Side-chain substitutions in a minibinder against an HNH endonuclease

The target, an HNH endonuclease: MTALTFFDTISCIEIKEIQMEKYNVKLMNNEKGYLNSFKNELGEKFLFLGFKEERNNFKSEFTKEEIKAIDERYLEFIEEI

The starting binder, 74 residues long: GNNEKEEKDVIKAMKEMKKILIKVVIEKEPSDKDVKKLRKIIKKFKHYSKKARDFVKENAKLLMELIEEAKAKQ

Backbone model:
């Protein structure tokens, strides 16, 4: 690995870490007011209100790209983990 | 079997509640019509398994609370 290749690899890792940053989406001021999603065995995705922490097979932590794919306006409700 | 019908009905209810969630949170259109729809959804699951009933009921009640909060901000 040359010095240039090493530098490019580190820059790529830093970009991926930023893109992988996760957030909660808080829609109500209570413990079950967070956006959750569930993907069933057929690959269908469903949105619902649930806990801040991921429980069972419910997804409650999202990257900004995942939130934008749902609806960009949900970015108004993100919380850093 | 009965489990397949129950799962199909839960999925349908979740899809309906997703539309209401988007309407209230994103479109900022809280509606008493949707509160009435959520009550009908809860009633539909009254005799289903505890797991299905509780999941649907809990989310429907949270959405009704969200609708009331959104109305109060208007």
């Amino acid at each position: 690995m040359t010095a240039l290749t090493f530098f490019d690899t580190i820059s790529c890792i830093e970009i991926k870490e930023i893109q992988m940053e996760k957030y909660n989406v808080k829609l109500m001021n209570n413990e079950k007011g967070y956006l959750n999603s569930f993907k069933n065995e057929l690959g269908e995705k469903f949105l619902f209100l649930g806990f801040k922490e991921e429980r069972n097979n419910f997804k409650s932590e999202f990257t900004k790209e995942e939130i934008k794919a749902i609806d960009e306006r949900y970015l108004e409700f993100i919380e850093e983990i | 079997g009965n489990n397949e019908k129950e799962e199909k009905d839960v999925i349908k209810a979740m899809k309906e509640m997703k539309k209401i969630l988007i309407k209230v949170v994103i479109e900022k259109e809280p509606s008493d019509k949707d509160v009435k729809k959520l009550r009908k959804i809860i009633k539909k699951f009254k005799h289903y398994s505890k797991k299905a009933r509780d999941f649907v009921k809990e989310n429907a009640k949270l959405l009704m609370e969200l609708i009331e909060e959104a109305k109060a901000k208007q």

The target site combines a hydrophobic strand, Phe46 to Leu49, a loop bearing Leu27, Met28 and Lys32, and a helical patch around Arg73 and Tyr74. The binder meets it with its first and third helices. All structures and binding outcomes here are computer predictions, not measurements. Each variant is made from and compared with the reference, the best design so far.

The first variant changes binder glutamate 7 to glutamine, at a first-helix position with no stable target contact. Predicted affinity is much higher, and this becomes the reference. Gln7 makes no lasting contact either, but binder Lys18 gains a hydrogen bond to the target's Lys45 backbone and binder Leu21 meets target Leu49, while binder Ile26 and Phe55 lose some contacts. Removing the negative charge may act indirectly.

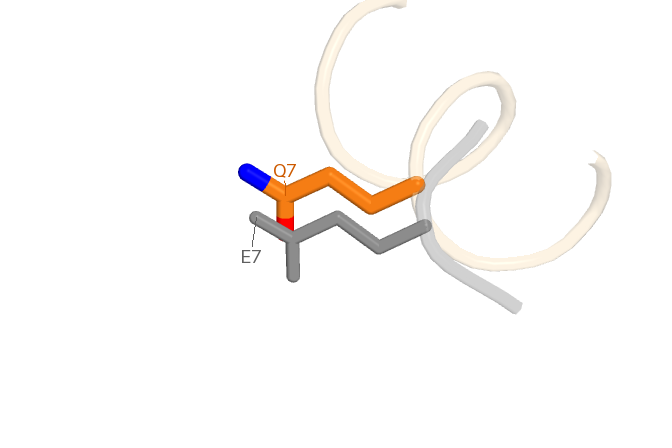
Glutamate 7 to glutamine, with no target residue near enough to draw; close-ups show old side chains in gray, new ones in orange and target residues in blue. Each close-up shows one of several predicted models, with close polar atoms joined by dashes; the description keeps to bonds found in a majority of the models.

Next come lysine 8 to arginine and lysine 18 to histidine. Lys8 has no steady partner, while Lys18 bonds to the target's Lys45 backbone and lies against Leu47. Computed binding goes up, and both substitutions join Gln7 in the reference. His18 keeps the Leu47 contact and hydrogen-bonds to target Tyr74, and binder Glu27 gains a salt bridge to target Arg73, though binder Lys15 loses its bridge to Glu44. Arg8 stays unengaged, so histidine is the likelier contributor, but neither is tested alone.

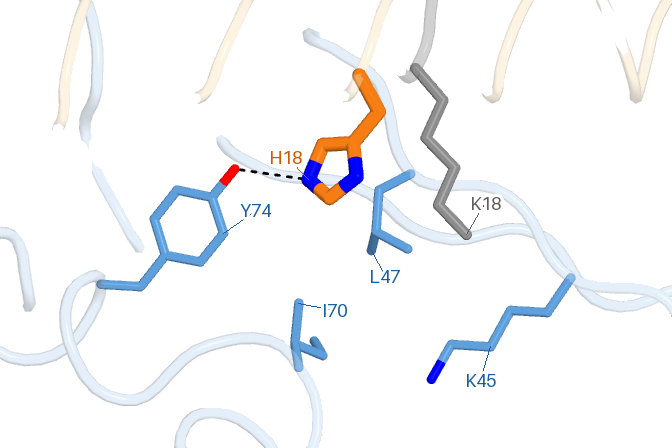
Lysine 18 to histidine, with target Lys45, Leu47, Ile70 and Tyr74.

Glutamate 27 to phenylalanine is paired with glutamate 65 to aspartate. Glu27 bridges to target Arg73, and Glu65, in the third helix, rests on target Met28. Predicted affinity is much lower. Phe27 lies against Arg73 without pairing its charge, and the shorter Asp65 loses Met28. The broken salt bridge is a plausible cause, although the two effects are not separated.

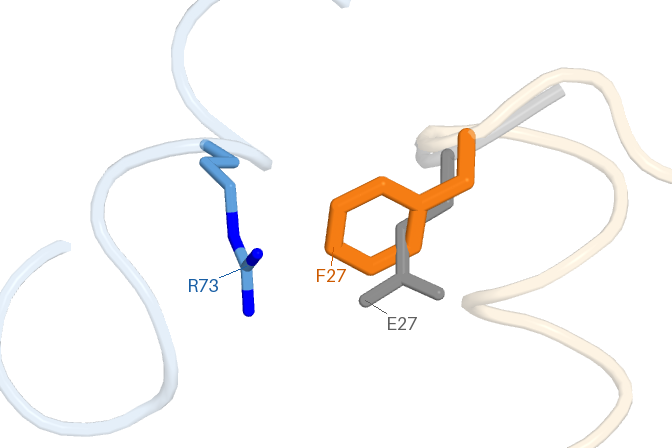
Glutamate 27 to phenylalanine, with target Arg73.

Leucine 21 to phenylalanine alters a first-helix residue that sits against target Leu27 and Leu49. Computed binding goes down sharply. The binder cannot be placed reliably, leaving no new contacts to interpret; the rigid ring may not fit where leucine does.

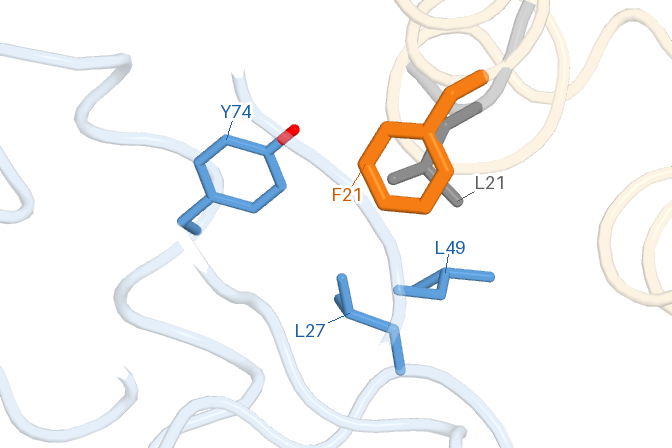
Leucine 21 to phenylalanine, with target Leu27, Leu49 and Tyr74.

In the third helix, phenylalanine 55 to serine comes with leucine 66 to arginine. Phe55 contacts the target's Phe46, Phe48 and Phe58, and Leu66 its Met28. Predicted affinity is lower. Ser55 loses the aromatic cluster, while Arg66 keeps Met28 and hydrogen-bonds to the target's Leu27 backbone. Both substitutions make a hydrophobic position polar, so either could be responsible.

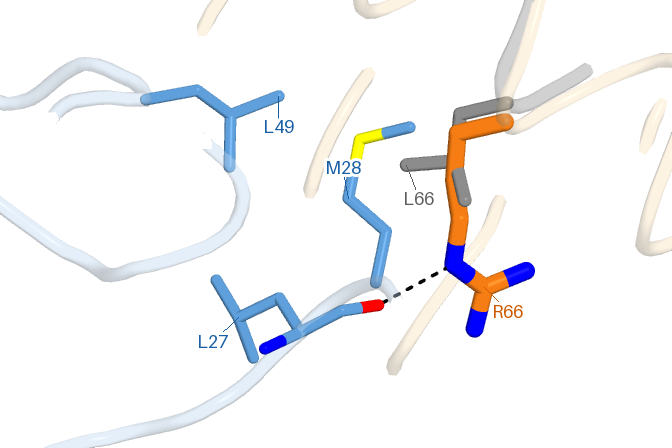
Leucine 66 to arginine, with target Leu27, Met28 and Leu49.

Another variant combines isoleucine 22 to phenylalanine with lysine 57 to glutamate. Ile22 grazes target Asp71, Arg73 and Tyr74; Lys57 has no regular partner. The result is a large drop in computed binding. Phe22 presses on Asp71, Glu57 remains free, and binder Glu27 loses its salt bridge. The ring may crowd this patch, but the charge reversal could also matter.

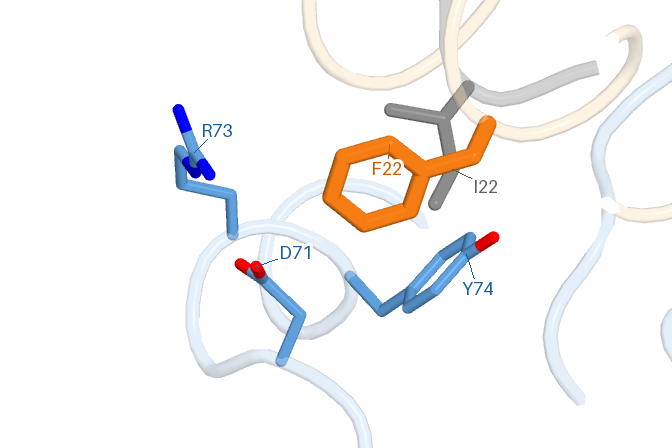
Isoleucine 22 to phenylalanine, with target Asp71, Arg73 and Tyr74.

Leucine 66 to tyrosine changes only the leucine resting on target Met28. Predicted affinity is far lower. Tyr66 still meets Met28, binder Glu65 no longer does, and contacts appear elsewhere. These shifts do not readily explain so large a loss; perhaps the loop accommodates a bulky, polar-tipped ring poorly.

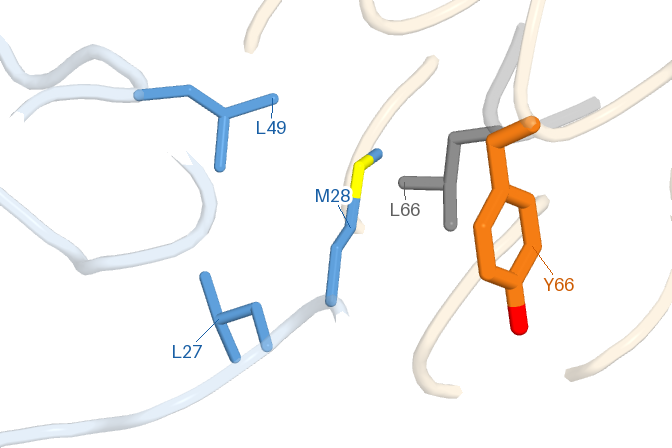
Leucine 66 to tyrosine, with target Leu27, Met28 and Leu49.

Glutamate 65 to alanine trims the neighboring side chain, which also touches target Met28. Computed binding is essentially unchanged, and the reference stays. Ala65 gives up the contact, suggesting that it is worth little. This also points toward position 27 in the earlier pair, though aspartate need not behave like alanine.

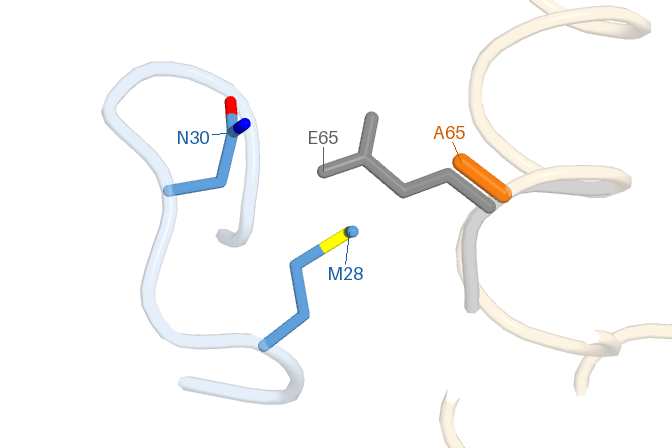
Glutamate 65 to alanine, with target Met28 and Asn30.

Glutamate 58 to asparagine removes a third-helix charge that only brushes target Lys32. Predicted affinity holds about level. Asn58 has no persistent contact, so the nearby opposite charges apparently contribute little.

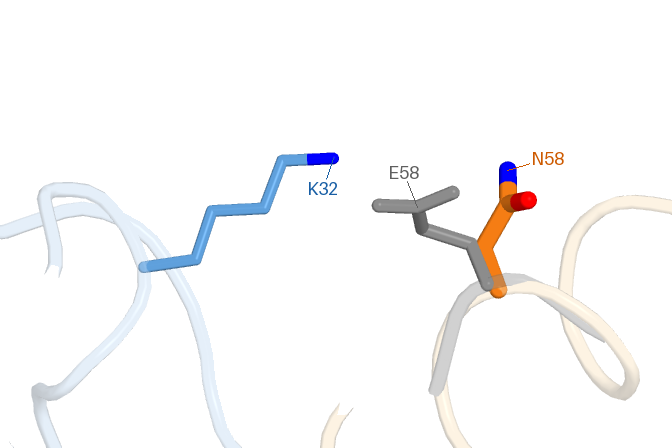
Glutamate 58 to asparagine, with target Lys32.

Leucine 62 to isoleucine reshapes a third-helix side chain lying against target Lys32 and Leu49. There is little change in computed binding. Ile62 keeps both partners and adds target Met28; either hydrophobic shape seems to serve.

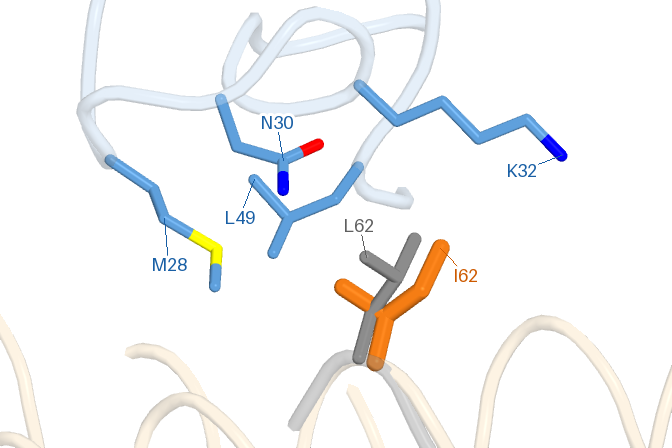
Leucine 62 to isoleucine, with target Met28, Asn30, Lys32 and Leu49.

Back in the first helix, lysine 15 to tryptophan replaces a residue in light contact with target Lys45 and Phe46. Computed binding goes down. Trp15 covers both, reaches target Leu47 and bonds to the Lys45 backbone, but binder Glu27 loses its salt bridge and binder Phe55 loses target Phe58. The local gain may come at the expense of the fit elsewhere.

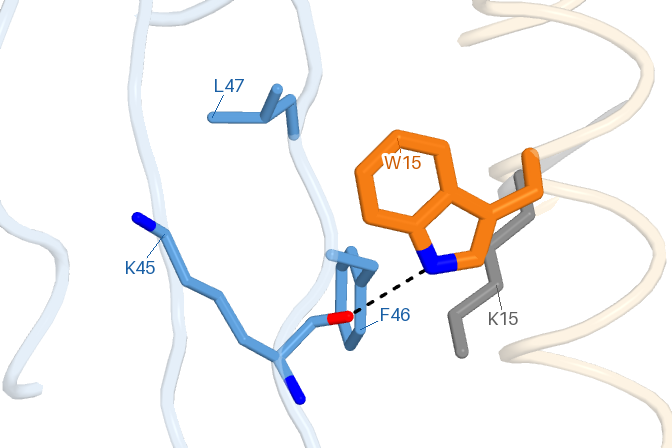
Lysine 15 to tryptophan, with target Lys45, Phe46 and Leu47.

Glutamate 69 to tryptophan enlarges a residue late in the third helix that skims target Met28. Predicted affinity is about the same. Trp69 finds no stable partner, probably because it lies at the rim of the interface.

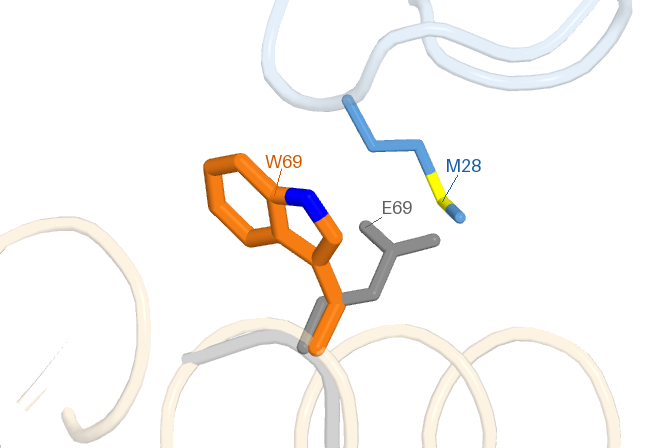
Glutamate 69 to tryptophan, with target Met28.

Glutamate 69 to isoleucine puts a branched hydrophobic residue at that same glancing contact. Computed binding hardly moves. Ile69 only grazes target Met28, consistent with a position whose chemistry matters little.

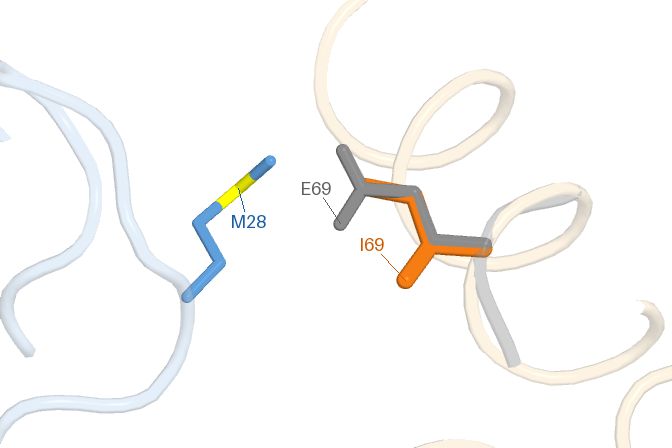
Glutamate 69 to isoleucine, with target Met28.

Methionine 14 to tryptophan is combined with leucine 66 to isoleucine. Met14, in the first helix, lies on target Phe46 and Phe48, and Leu66 on target Met28. Predicted affinity falls steeply. Both new residues keep those partners, but binder Ile11, Val25 and Phe55 lose target Glu44, Leu27 and Phe46, respectively. Tryptophan's bulk may shift the binder, though isoleucine could share the blame.

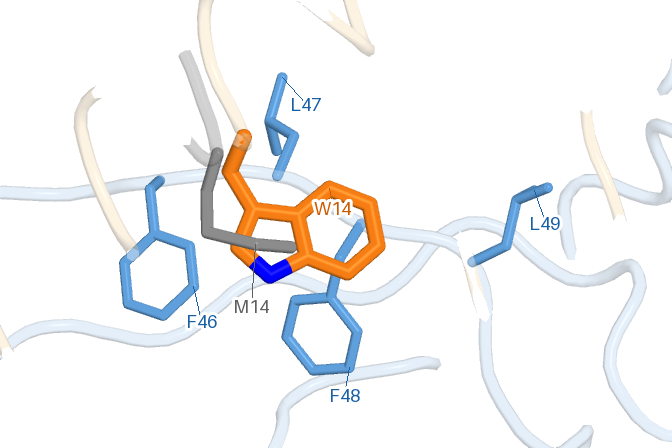
Methionine 14 to tryptophan, with target Phe46, Leu47, Phe48 and Leu49.

Leucine 21 to alanine accompanies glutamate 58 to methionine. Leu21 nestles against the target's Leu27 and Leu49, while Glu58 just reaches its Lys32. Computed binding goes down a long way, and no dependable arrangement of the complex emerges. Since position 58 tolerates asparagine, the missing leucine is the likelier cause. Together with the phenylalanine variant, this suggests that position 21 needs a medium-sized side chain.

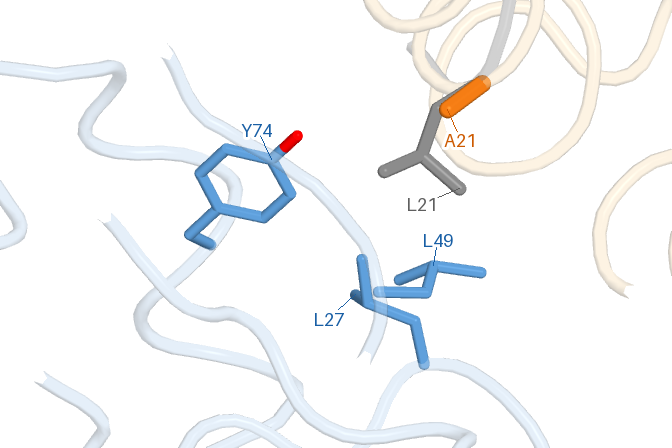
Leucine 21 to alanine, with target Leu27, Leu49 and Tyr74.

Lysine 61 to asparagine comes with glutamate 65 to lysine. Of these third-helix residues, only Glu65 steadily touches the target, at Met28. Predicted affinity stays much as it was. Lys65 keeps that contact and Asn61 remains free, so the sign of the charge at position 65 seems unimportant beside an uncharged methionine.

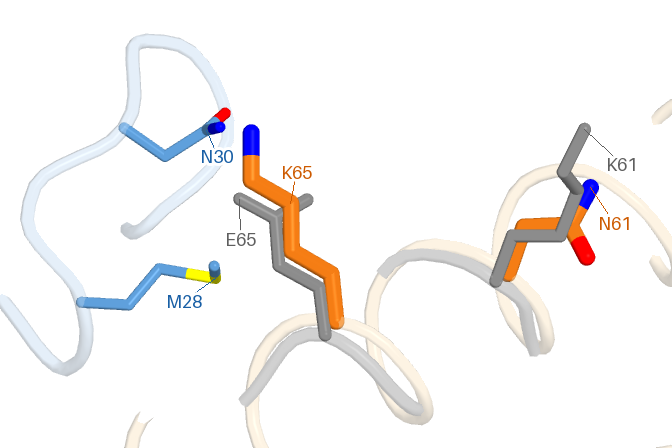
Glutamate 65 to lysine and lysine 61 to asparagine, with target Met28 and Asn30.

Leucine 66 to glutamate places a charge where leucine meets target Met28. Predicted affinity is lower. Glu66 still touches Met28, but binder Glu65 loses it and binder Met14 loses target Phe48, despite gains elsewhere. A carboxylate probably suits this nonpolar spot poorly, and the variants at position 66 all fit a preference for leucine's shape and hydrophobicity.

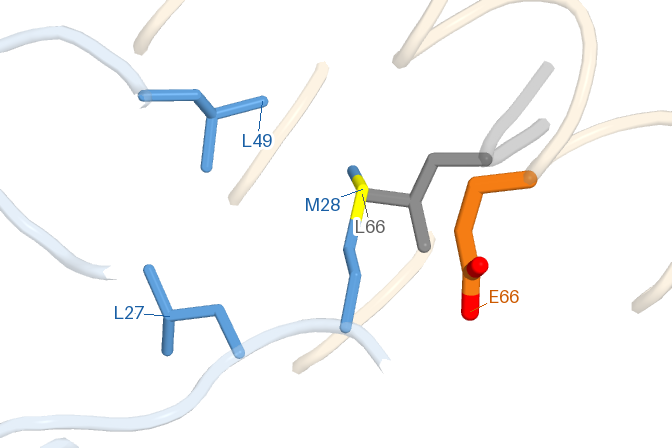
Leucine 66 to glutamate, with target Leu27, Met28 and Leu49.

The best design overall carries glutamate 7 to glutamine, lysine 8 to arginine and lysine 18 to histidine, and its predicted affinity is much higher than that of the starting binder.

Its sequence: GNNEKEQRDVIKAMKEMHKILIKVVIEKEPSDKDVKKLRKIIKKFKHYSKKARDFVKENAKLLMELIEEAKAKQ

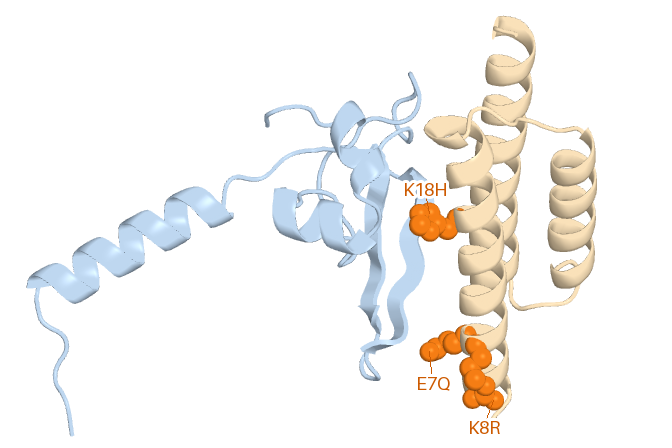
The final complex, with the target in pale blue, the binder in pale orange and the substituted side chains as orange spheres.

Against this target, the predictions favor a closely fitted hydrophobic face. Binder Ile11, Met14 and Phe55 cover the target's phenylalanine cluster, while binder Leu21, Val25, Leu62 and Leu66 cover the region around target Leu27, Met28 and Leu49. Leucine is preferred at 21 and 66, and either leucine or isoleucine serves at 62. The favored design also has His18 bonding to target Tyr74, Glu27 pairing with target Arg73, and neutral glutamine at 7, outside the contact surface.

Binder positions 58, 61, 65 and 69 appear tolerant. The predictions disfavor large aromatic residues at 15, 21 and 66, and a negative charge at 66. Less certainly, because the evidence comes from paired substitutions, they disfavor such rings at 14, 22 and 27 and small residues at 21 and 55. Adding contacts does not by itself raise computed binding, and preserving the existing fit appears to matter more.